Nanobody variants against a bacterial antibiotic biosynthesis monooxygenase

The starting design is a nanobody of 122 residues that rests its CDR2 and CDR3 loops on a largely helical patch of an antibiotic biosynthesis monooxygenase from Gammaproteobacteria. All structures and outcomes here are computed predictions, plausible but untested by experiment.

Target sequence: MITRIRQGRTRPGQAGEYEPLLLEHVFPEIAARALSGWLGYELLRRERSHEVEFVTIMHFDDQAALHTFDHLDGSAEGVPPEARTLLAHFDSLSSHYRTVAVRAGGHTT

Starting nanobody: QWQLVESGGGLVQAGGSLRLSCTASGFLLSGYAMGWYRQTAGNEREWVAAIYVSGRTSYADSVKGRFTISRDNAKNTVYLQMNSLKPEDTAVYYCAASNGLFIRSPSDYQYWGQGTPVTVSS

In silico complex, binder last:
């Protein structure tokens, strides 16, 4: 399993536009593509002094699934123009991790 | 061979309506984001509308409330319903397809049709 992480930070007045852009457009569009080996996402938010931090976490079965997703996104920046205008800062590249362990609190099928 | 073919263009009076169609062959457009562009002589292509795989639509401000993009995946076809047409809408209209998540630049599209001319007389 591969975990993909990207961080971005908005000014407080721009977070109210940025968060719905991700939840109502970006993630629904990814889900609609029904990519084999895409396991879902987590969106994290943290208030900071002058910025609101968002962390996007995506999970993939393997490197091949991740590679397919990254080619859909169409750029190394992975941040479309509409989203880029709302960000004060963002990771120029996503970070990729081999997921070594996960402990679920429930039973799997 | 992949192909996009536009149809439904023509001459119409101001205030009239036209429906443009764009039919794909060689690929299923249900897996692609689709867009309409228009171009006048001596100018760059102008984005008009997009419909995403999720079904979300987006429009240029100049056409909001007058134009509607839709798709029929069973017919492998995307439509542009153009109402309340103005002389300023006179252009060649292009259909395009992309696998991108956000598409408003011409460079975001991998497949283009040949265009269908629309003339709106005053």
């Amino acid at each position: 399993m591969i975990t993909r992480i990207r961080q971005g930070r908005t000014r407080p007045g721009q977070a109210g536009e940025y968060e719905p852009l991700l939840l109502e457009h970006v993630f629904p569009e990814i889900a609609a593509r029904a990519l084999s080996g895409w396991l879902g996402y987590e969106l994290l938010r943290r208030e900071r002094s002058h910025e609101v931090e968002f962390v996007t976490i995506m999970h993939f079965d393997d490197q091949a699934a991740l590679h397919t997703f990254d080619h859909l996104d169409g750029s190394a920046e992975g941040v479309p123009p509409e989203a880029r205008t709302l960000l004060a800062h963002f990771d120029s590249l996503s970070s990729h991790y081999r997921t070594v362990a996960v402990r679920a609190g429930g039973h799997t099928t | 061979q992949w192909q996009l073919v536009e149809s439904g263009g023509g001459l119409v009076q101001a205030g009239g309506s036209l429906r443009l169609s764009c039919t794909a062959s060689g690929f299923l457009l249900s897996g692609y984001a689709m867009g309409w562009y228009r171009q006048t002589a001596g100018n760059e292509r102008e984005w008009v509308a997009a419909i995403y795989v999720s079904g979300r639509t987006s429009y240029a401000d100049s056409v909001k409330g007058r134009f509607t993009i839709s798709r029929d995946n069973a017919k492998n076809t995307v439509y542009l319903q153009m109402n309340s047409l103005k002389p300023e809408d006179t252009a060649v209209y292009y259909c395009a397809a992309s696998n991108g998540l956000f598409i408003r630049s011409p460079s975001d599209y991998q497949y283009w049709g040949q265009g269908t001319p629309v003339t709106v007389s005053s």

Numbering runs sequentially along each chain, without an antibody scheme. In CDR2, the binder's Tyr52, Val53, Ser54 and Arg56 line the target helix that carries His25, Glu29 and Arg33. In CDR3, Leu101 and Phe102 lie against the same helix, and Arg104 forms a salt bridge with target Glu82. Each mutation is made in the binder, on the running best, which at first is this design.

What does Val53Glu do? This CDR2 valine touches target Glu29, Ala32 and Arg33, and its backbone hydrogen-bonds to Glu29.

Result: The variant ranks lower. Its modelled placement is too uncertain to read contacts from, though repulsion between the new carboxylate and target Glu29 is a plausible cause.

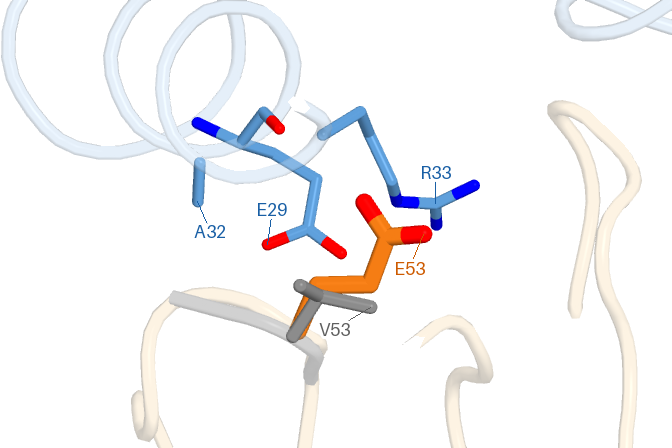
Val53Glu is laid onto the earlier design's pose, with the old side chain gray, the new one orange, and target Glu29, Ala32 and Arg33 blue. Only one of the repeated predictions is pictured each time, with dashes for its possible hydrogen bonds; the discussion ignores those that don't recur across predictions.

How does Arg56Tyr fare? The arginine, in CDR2, lies against target His25 and hydrogen-bonds to it.

Result: Predicted affinity is higher, and Arg56Tyr joins the running best. Tyrosine stays against His25 without the hydrogen bond. Elsewhere, binder Leu101 gains target Phe69 and Asp73, while binder Arg104 loses its salt bridge. A flat aromatic ring may be the better partner for the histidine ring.

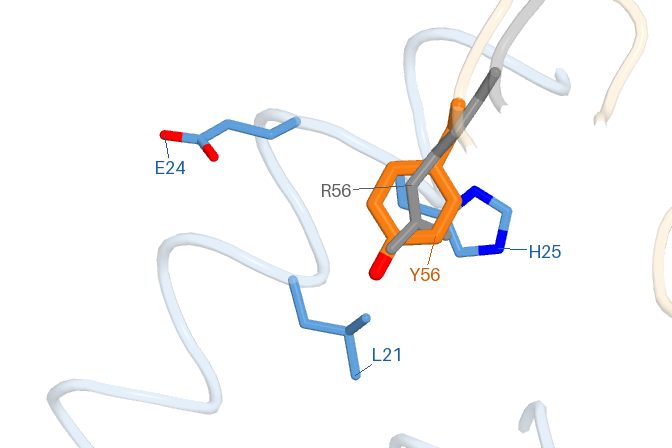
Arg56Tyr is shown with target Leu21, Glu24 and His25.

What happens with Gly100Leu? This CDR3 glycine meets the target through a backbone hydrogen bond to Arg33.

Result: The mutation is predicted to stabilize the complex and is carried forward. Leucine keeps the backbone bond and reaches target Leu72, so a medium-sized aliphatic side chain probably covers nonpolar surface that glycine leaves open.

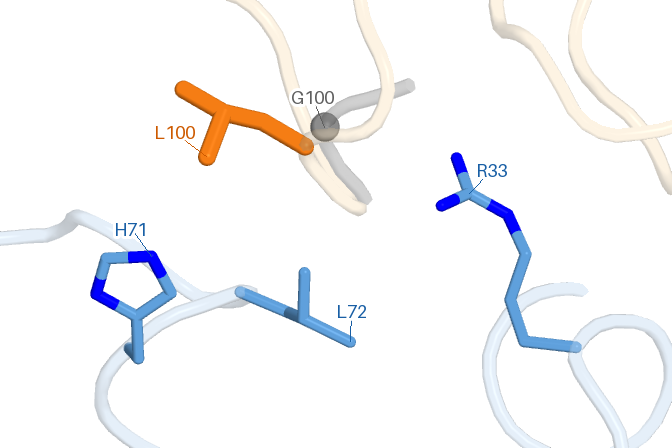
Gly100Leu is shown with target Arg33, His71 and Leu72.

What about Tyr56Leu, which replaces the ring beside target His25 with a branched side chain?

Result: This variant is predicted to bind worse. Leucine still touches His25, but binder Tyr52 and Phe102 no longer do, suggesting that the ring helps seat its neighbors around the histidine.

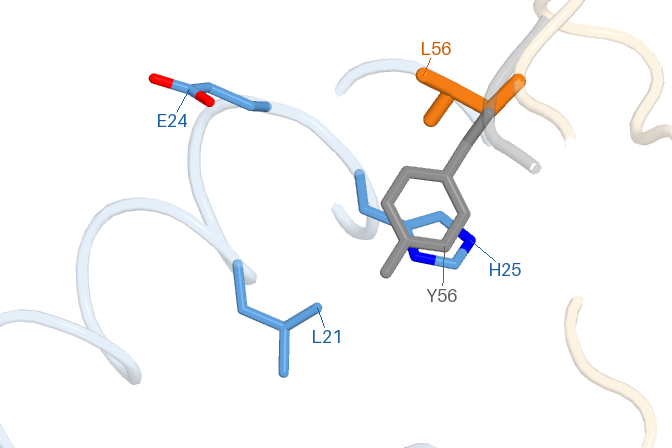
Tyr56Leu is shown with target Leu21, Glu24 and His25.

What follows from Ser54Lys? The CDR2 serine touches target Pro28 and Glu29, hydrogen-bonding to the glutamate through both backbone and side chain.

Result: Predicted affinity is lower. Lysine reaches target Ala32 but loses the side-chain bond, and binder Val53 loses Ala32 and Arg33. Although lysine's charge complements Glu29, a short hydroxyl seems better placed to engage it.

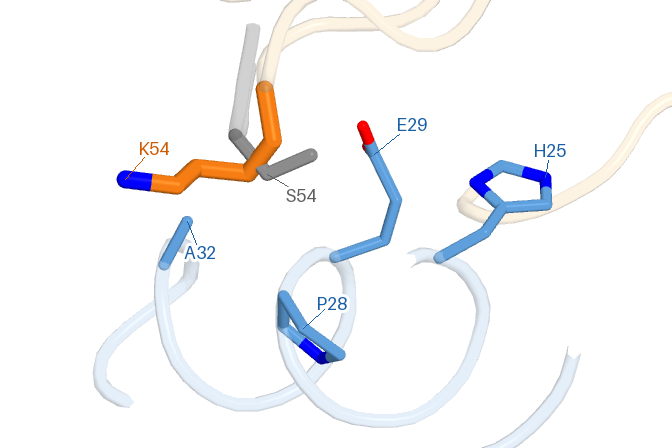
Ser54Lys is shown with target His25, Pro28, Glu29 and Ala32.

How does Leu101Glu compare? This CDR3 leucine sits among target Glu29, Ile30, Arg33, Phe69, Leu72 and Asp73, with a backbone hydrogen bond to Leu72.

Result: The mutation is predicted to destabilize the complex greatly. Glutamate retains only Arg33, and binder Leu100 comes away from target Leu72. A charge is probably costly to bury in this partly hydrophobic pocket flanked by acids.

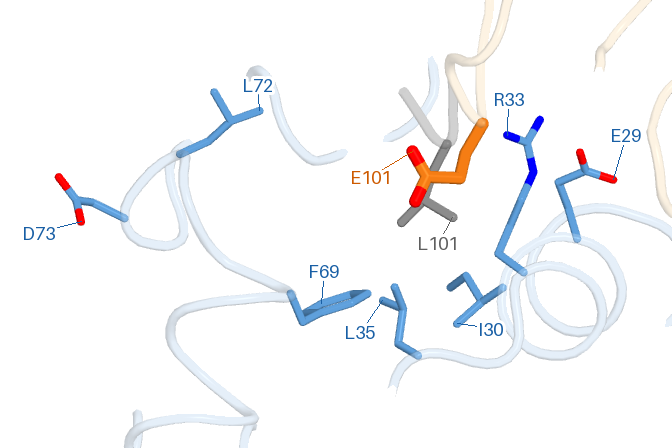
Leu101Glu is shown with target Glu29, Ile30, Arg33, Leu35, Phe69, Leu72 and Asp73.

What does Leu100Trp do, where the leucine rests on target Leu72 and its backbone bonds to Arg33?

Result: It ranks lower. Tryptophan keeps the backbone bond but trades Leu72 for target Gly74, perhaps because its broad ring cannot settle where leucine fits.

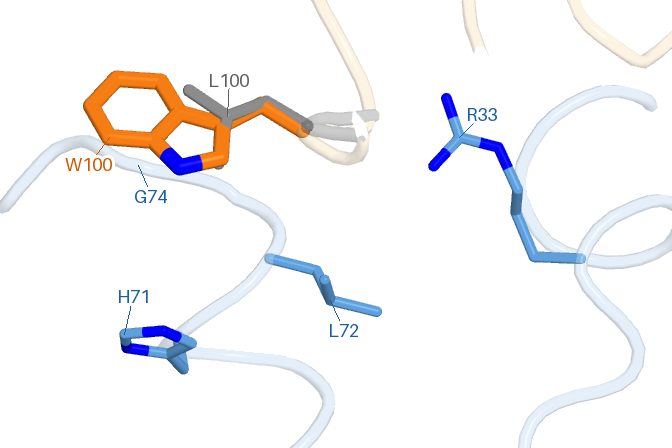
Leu100Trp is shown with target Arg33, His71, Leu72 and Gly74.

What about Leu101Asn, which puts a neutral amide where leucine meets target Ile30, Phe69, Leu72 and their neighbors?

Result: The variant is predicted to bind worse. Asparagine keeps the backbone bond and touches Leu72 and Asp73, but loses the rest of the pocket. Even without a charge, a polar group appears a poor match for this lining.

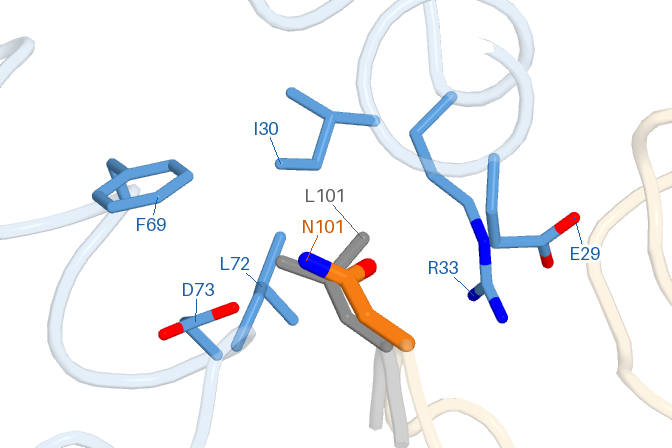
Leu101Asn is shown with target Glu29, Ile30, Arg33, Phe69, Leu72 and Asp73.

How does Tyr52Met fare? The CDR2 tyrosine lies across target His25 and Glu29.

Result: Predicted affinity falls. Methionine keeps Glu29 but loses His25, while binder Arg104 gains a hydrogen bond to target Ser75. A flexible chain probably covers the helix less well than a ring.

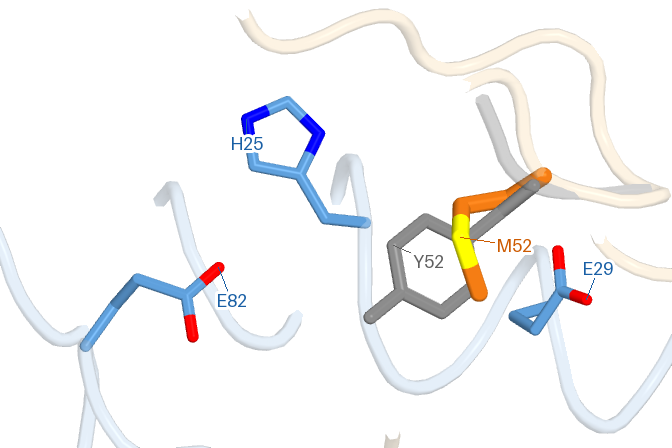
Tyr52Met is shown with target His25, Glu29 and Glu82.

What happens with Tyr56Ile, which swaps the ring against target His25 for a side chain branched near the backbone?

Result: This variant ranks far lower. Isoleucine touches His25, but binder Phe102 loses that residue and binder Ser54 loses target Pro28, although binder Arg104 gains hydrogen bonds. The missing ring again seems to matter, but the contacts do not explain why the drop exceeds leucine's.

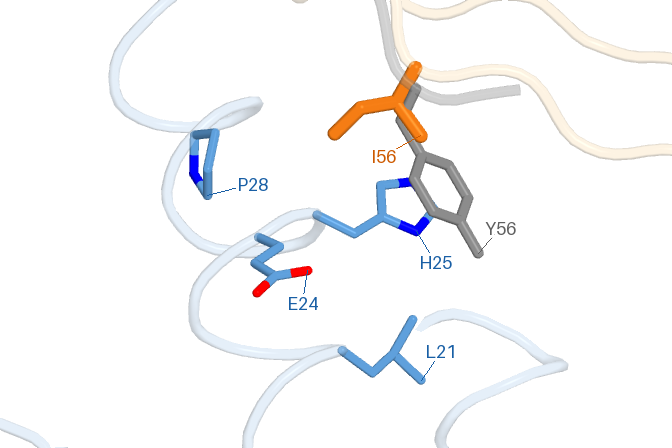
Tyr56Ile is shown with target Leu21, Glu24, His25 and Pro28.

What follows from Val53Tyr? The valine now touches target Ala32 and Arg33, with its backbone bonded to Glu29.

Result: The mutation is predicted to destabilize the complex. Tyrosine makes the same contacts, so the cause is unclear. Binder Ser54 does lose target Pro28, which may mean that the added bulk shifts the loop.

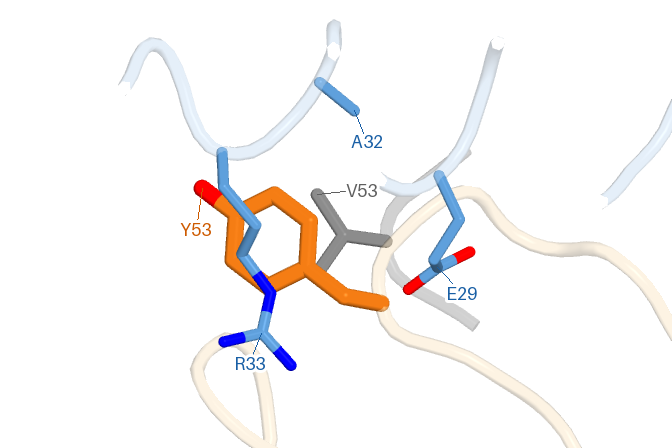
Val53Tyr is shown with target Glu29, Ala32 and Arg33.

What does Ile103Gly do? This CDR3 isoleucine makes glancing contact with target Pro81.

Result: Predicted affinity is far higher, and Ile103Gly joins the running best. Glycine only grazes target Asp73 and Gly74, but binder Phe102 gains a backbone hydrogen bond to Asp73, as binder Arg104 loses its own. Phe102 also reaches target Ser75, and binder Tyr52 settles against target Glu82. Removing the side chain probably gives the loop the room or flexibility to fit more closely.

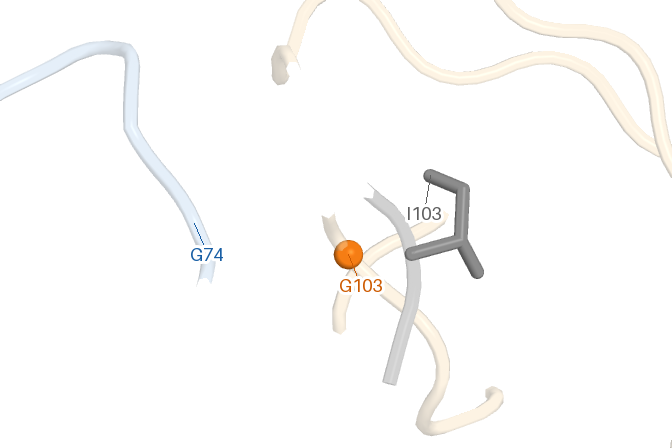
Ile103Gly is shown with target Gly74.

How does Leu101Phe compare, putting a ring where leucine contacts target Glu29, Ile30, Arg33, Phe69, Leu72 and Asp73?

Result: It is predicted to bind worse. Phenylalanine gains target Leu35 and loses Glu29, while binder Tyr52 and Ser58 lose contacts with target Glu82. The larger residue may fit the pocket only by displacing CDR2.

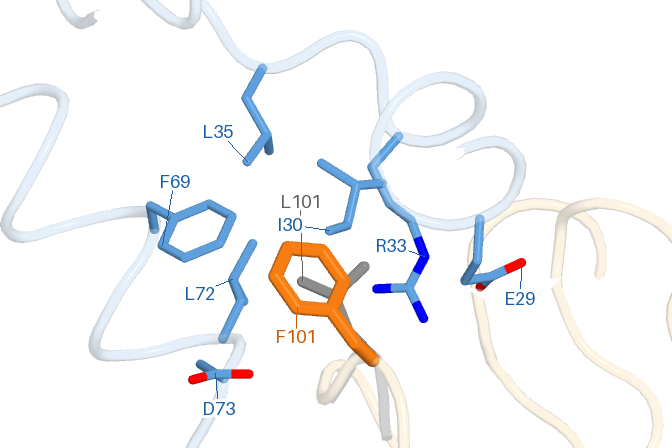
Leu101Phe is shown with target Glu29, Ile30, Arg33, Leu35, Phe69, Leu72 and Asp73.

What about Leu100Phe? The leucine now touches target Leu72 and Gly74, and its backbone still bonds to Arg33.

Result: The variant ranks lower. Phenylalanine keeps these contacts, but binder Leu101 and Phe102 lose their hold on target Asp73. As with tryptophan, the ring may be too bulky for a close fit.

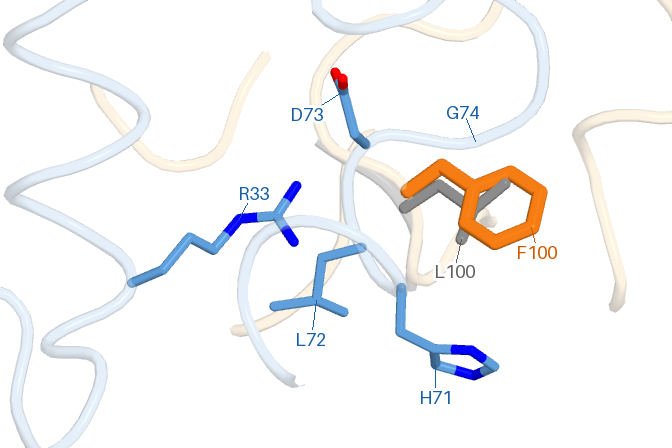
Leu100Phe is shown with target Arg33, His71, Leu72, Asp73 and Gly74.

What happens with Tyr52Ser? The tyrosine now spans target His25, Glu29 and Glu82, and hydrogen-bonds to Glu82.

Result: Predicted affinity is much lower. Serine hydrogen-bonds to Glu29 but loses His25 and Glu82, and binder Ser58 also lets go of Glu82. Serine is probably too short to bridge these parts of the target.

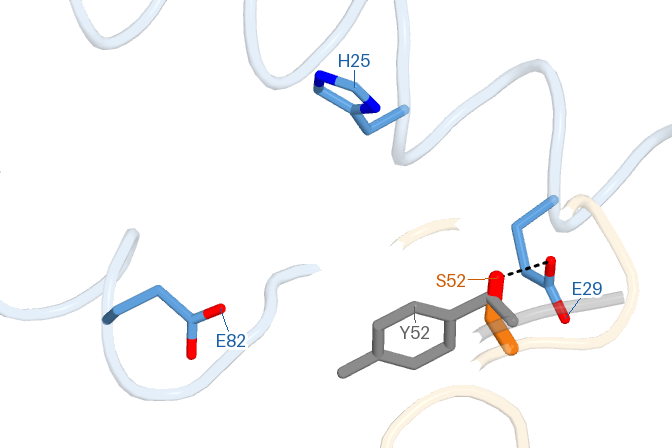
Tyr52Ser is shown with target His25, Glu29 and Glu82.

How does Tyr52Asn fare, with an amide replacing the ring between target His25, Glu29 and Glu82?

Result: It is predicted to bind far worse. Asparagine hydrogen-bonds to His25 and Glu29, yet both it and binder Ser58 miss Glu82. New polar bonds apparently cannot replace the tyrosine's reach and surface.

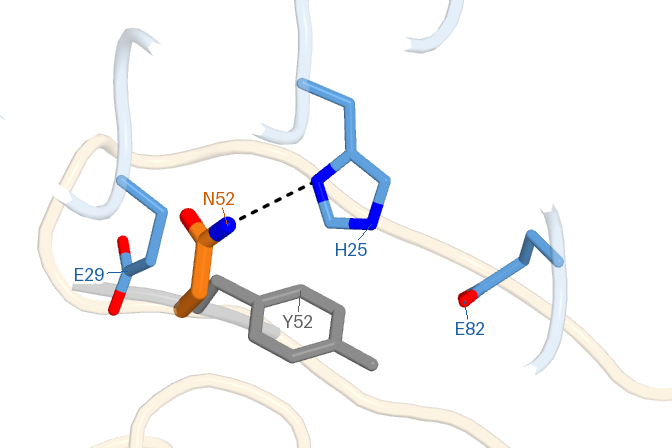
Tyr52Asn is shown with target His25, Glu29 and Glu82.

The best design overall is Arg56Tyr+Gly100Leu+Ile103Gly. It ranks far higher than the start, and its interface is predicted with confidence.

Final nanobody: QWQLVESGGGLVQAGGSLRLSCTASGFLLSGYAMGWYRQTAGNEREWVAAIYVSGYTSYADSVKGRFTISRDNAKNTVYLQMNSLKPEDTAVYYCAASNLLFGRSPSDYQYWGQGTPVTVSS

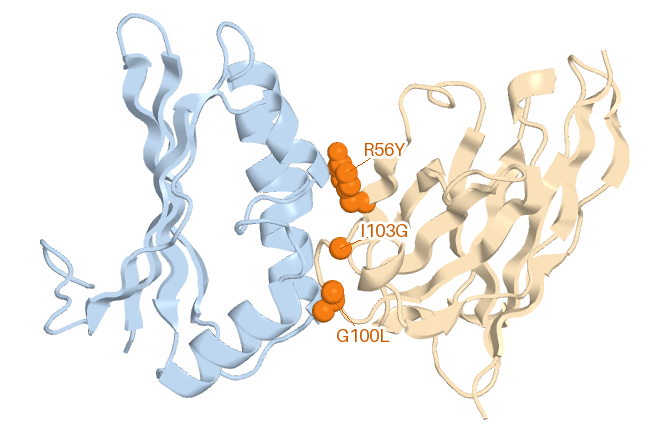
The whole final complex has the target pale blue, the binder pale orange, and the side chains that differ from the start as orange spheres.

In CDR2, the predictions favor tyrosines at 52 and 56 around target His25, with Tyr52 also reaching target Glu82 alongside Ser58. They favor a compact valine at 53 and a serine at 54 that hydrogen-bonds to target Glu29. In CDR3, they favor leucine at 100 against target Leu72, leucine at 101 in the pocket lined by target Ile30 and Phe69, and glycine at 103. Binder Phe102 and Arg104, the latter again paired with target Glu82, also carry the modelled interface, though neither is varied here. The changes to avoid, by these predictions, are losing the rings at 52 or 56, charge or bulk at 53, lysine at 54, aromatic rings at 100 or 101, and polar or especially acidic side chains at 101.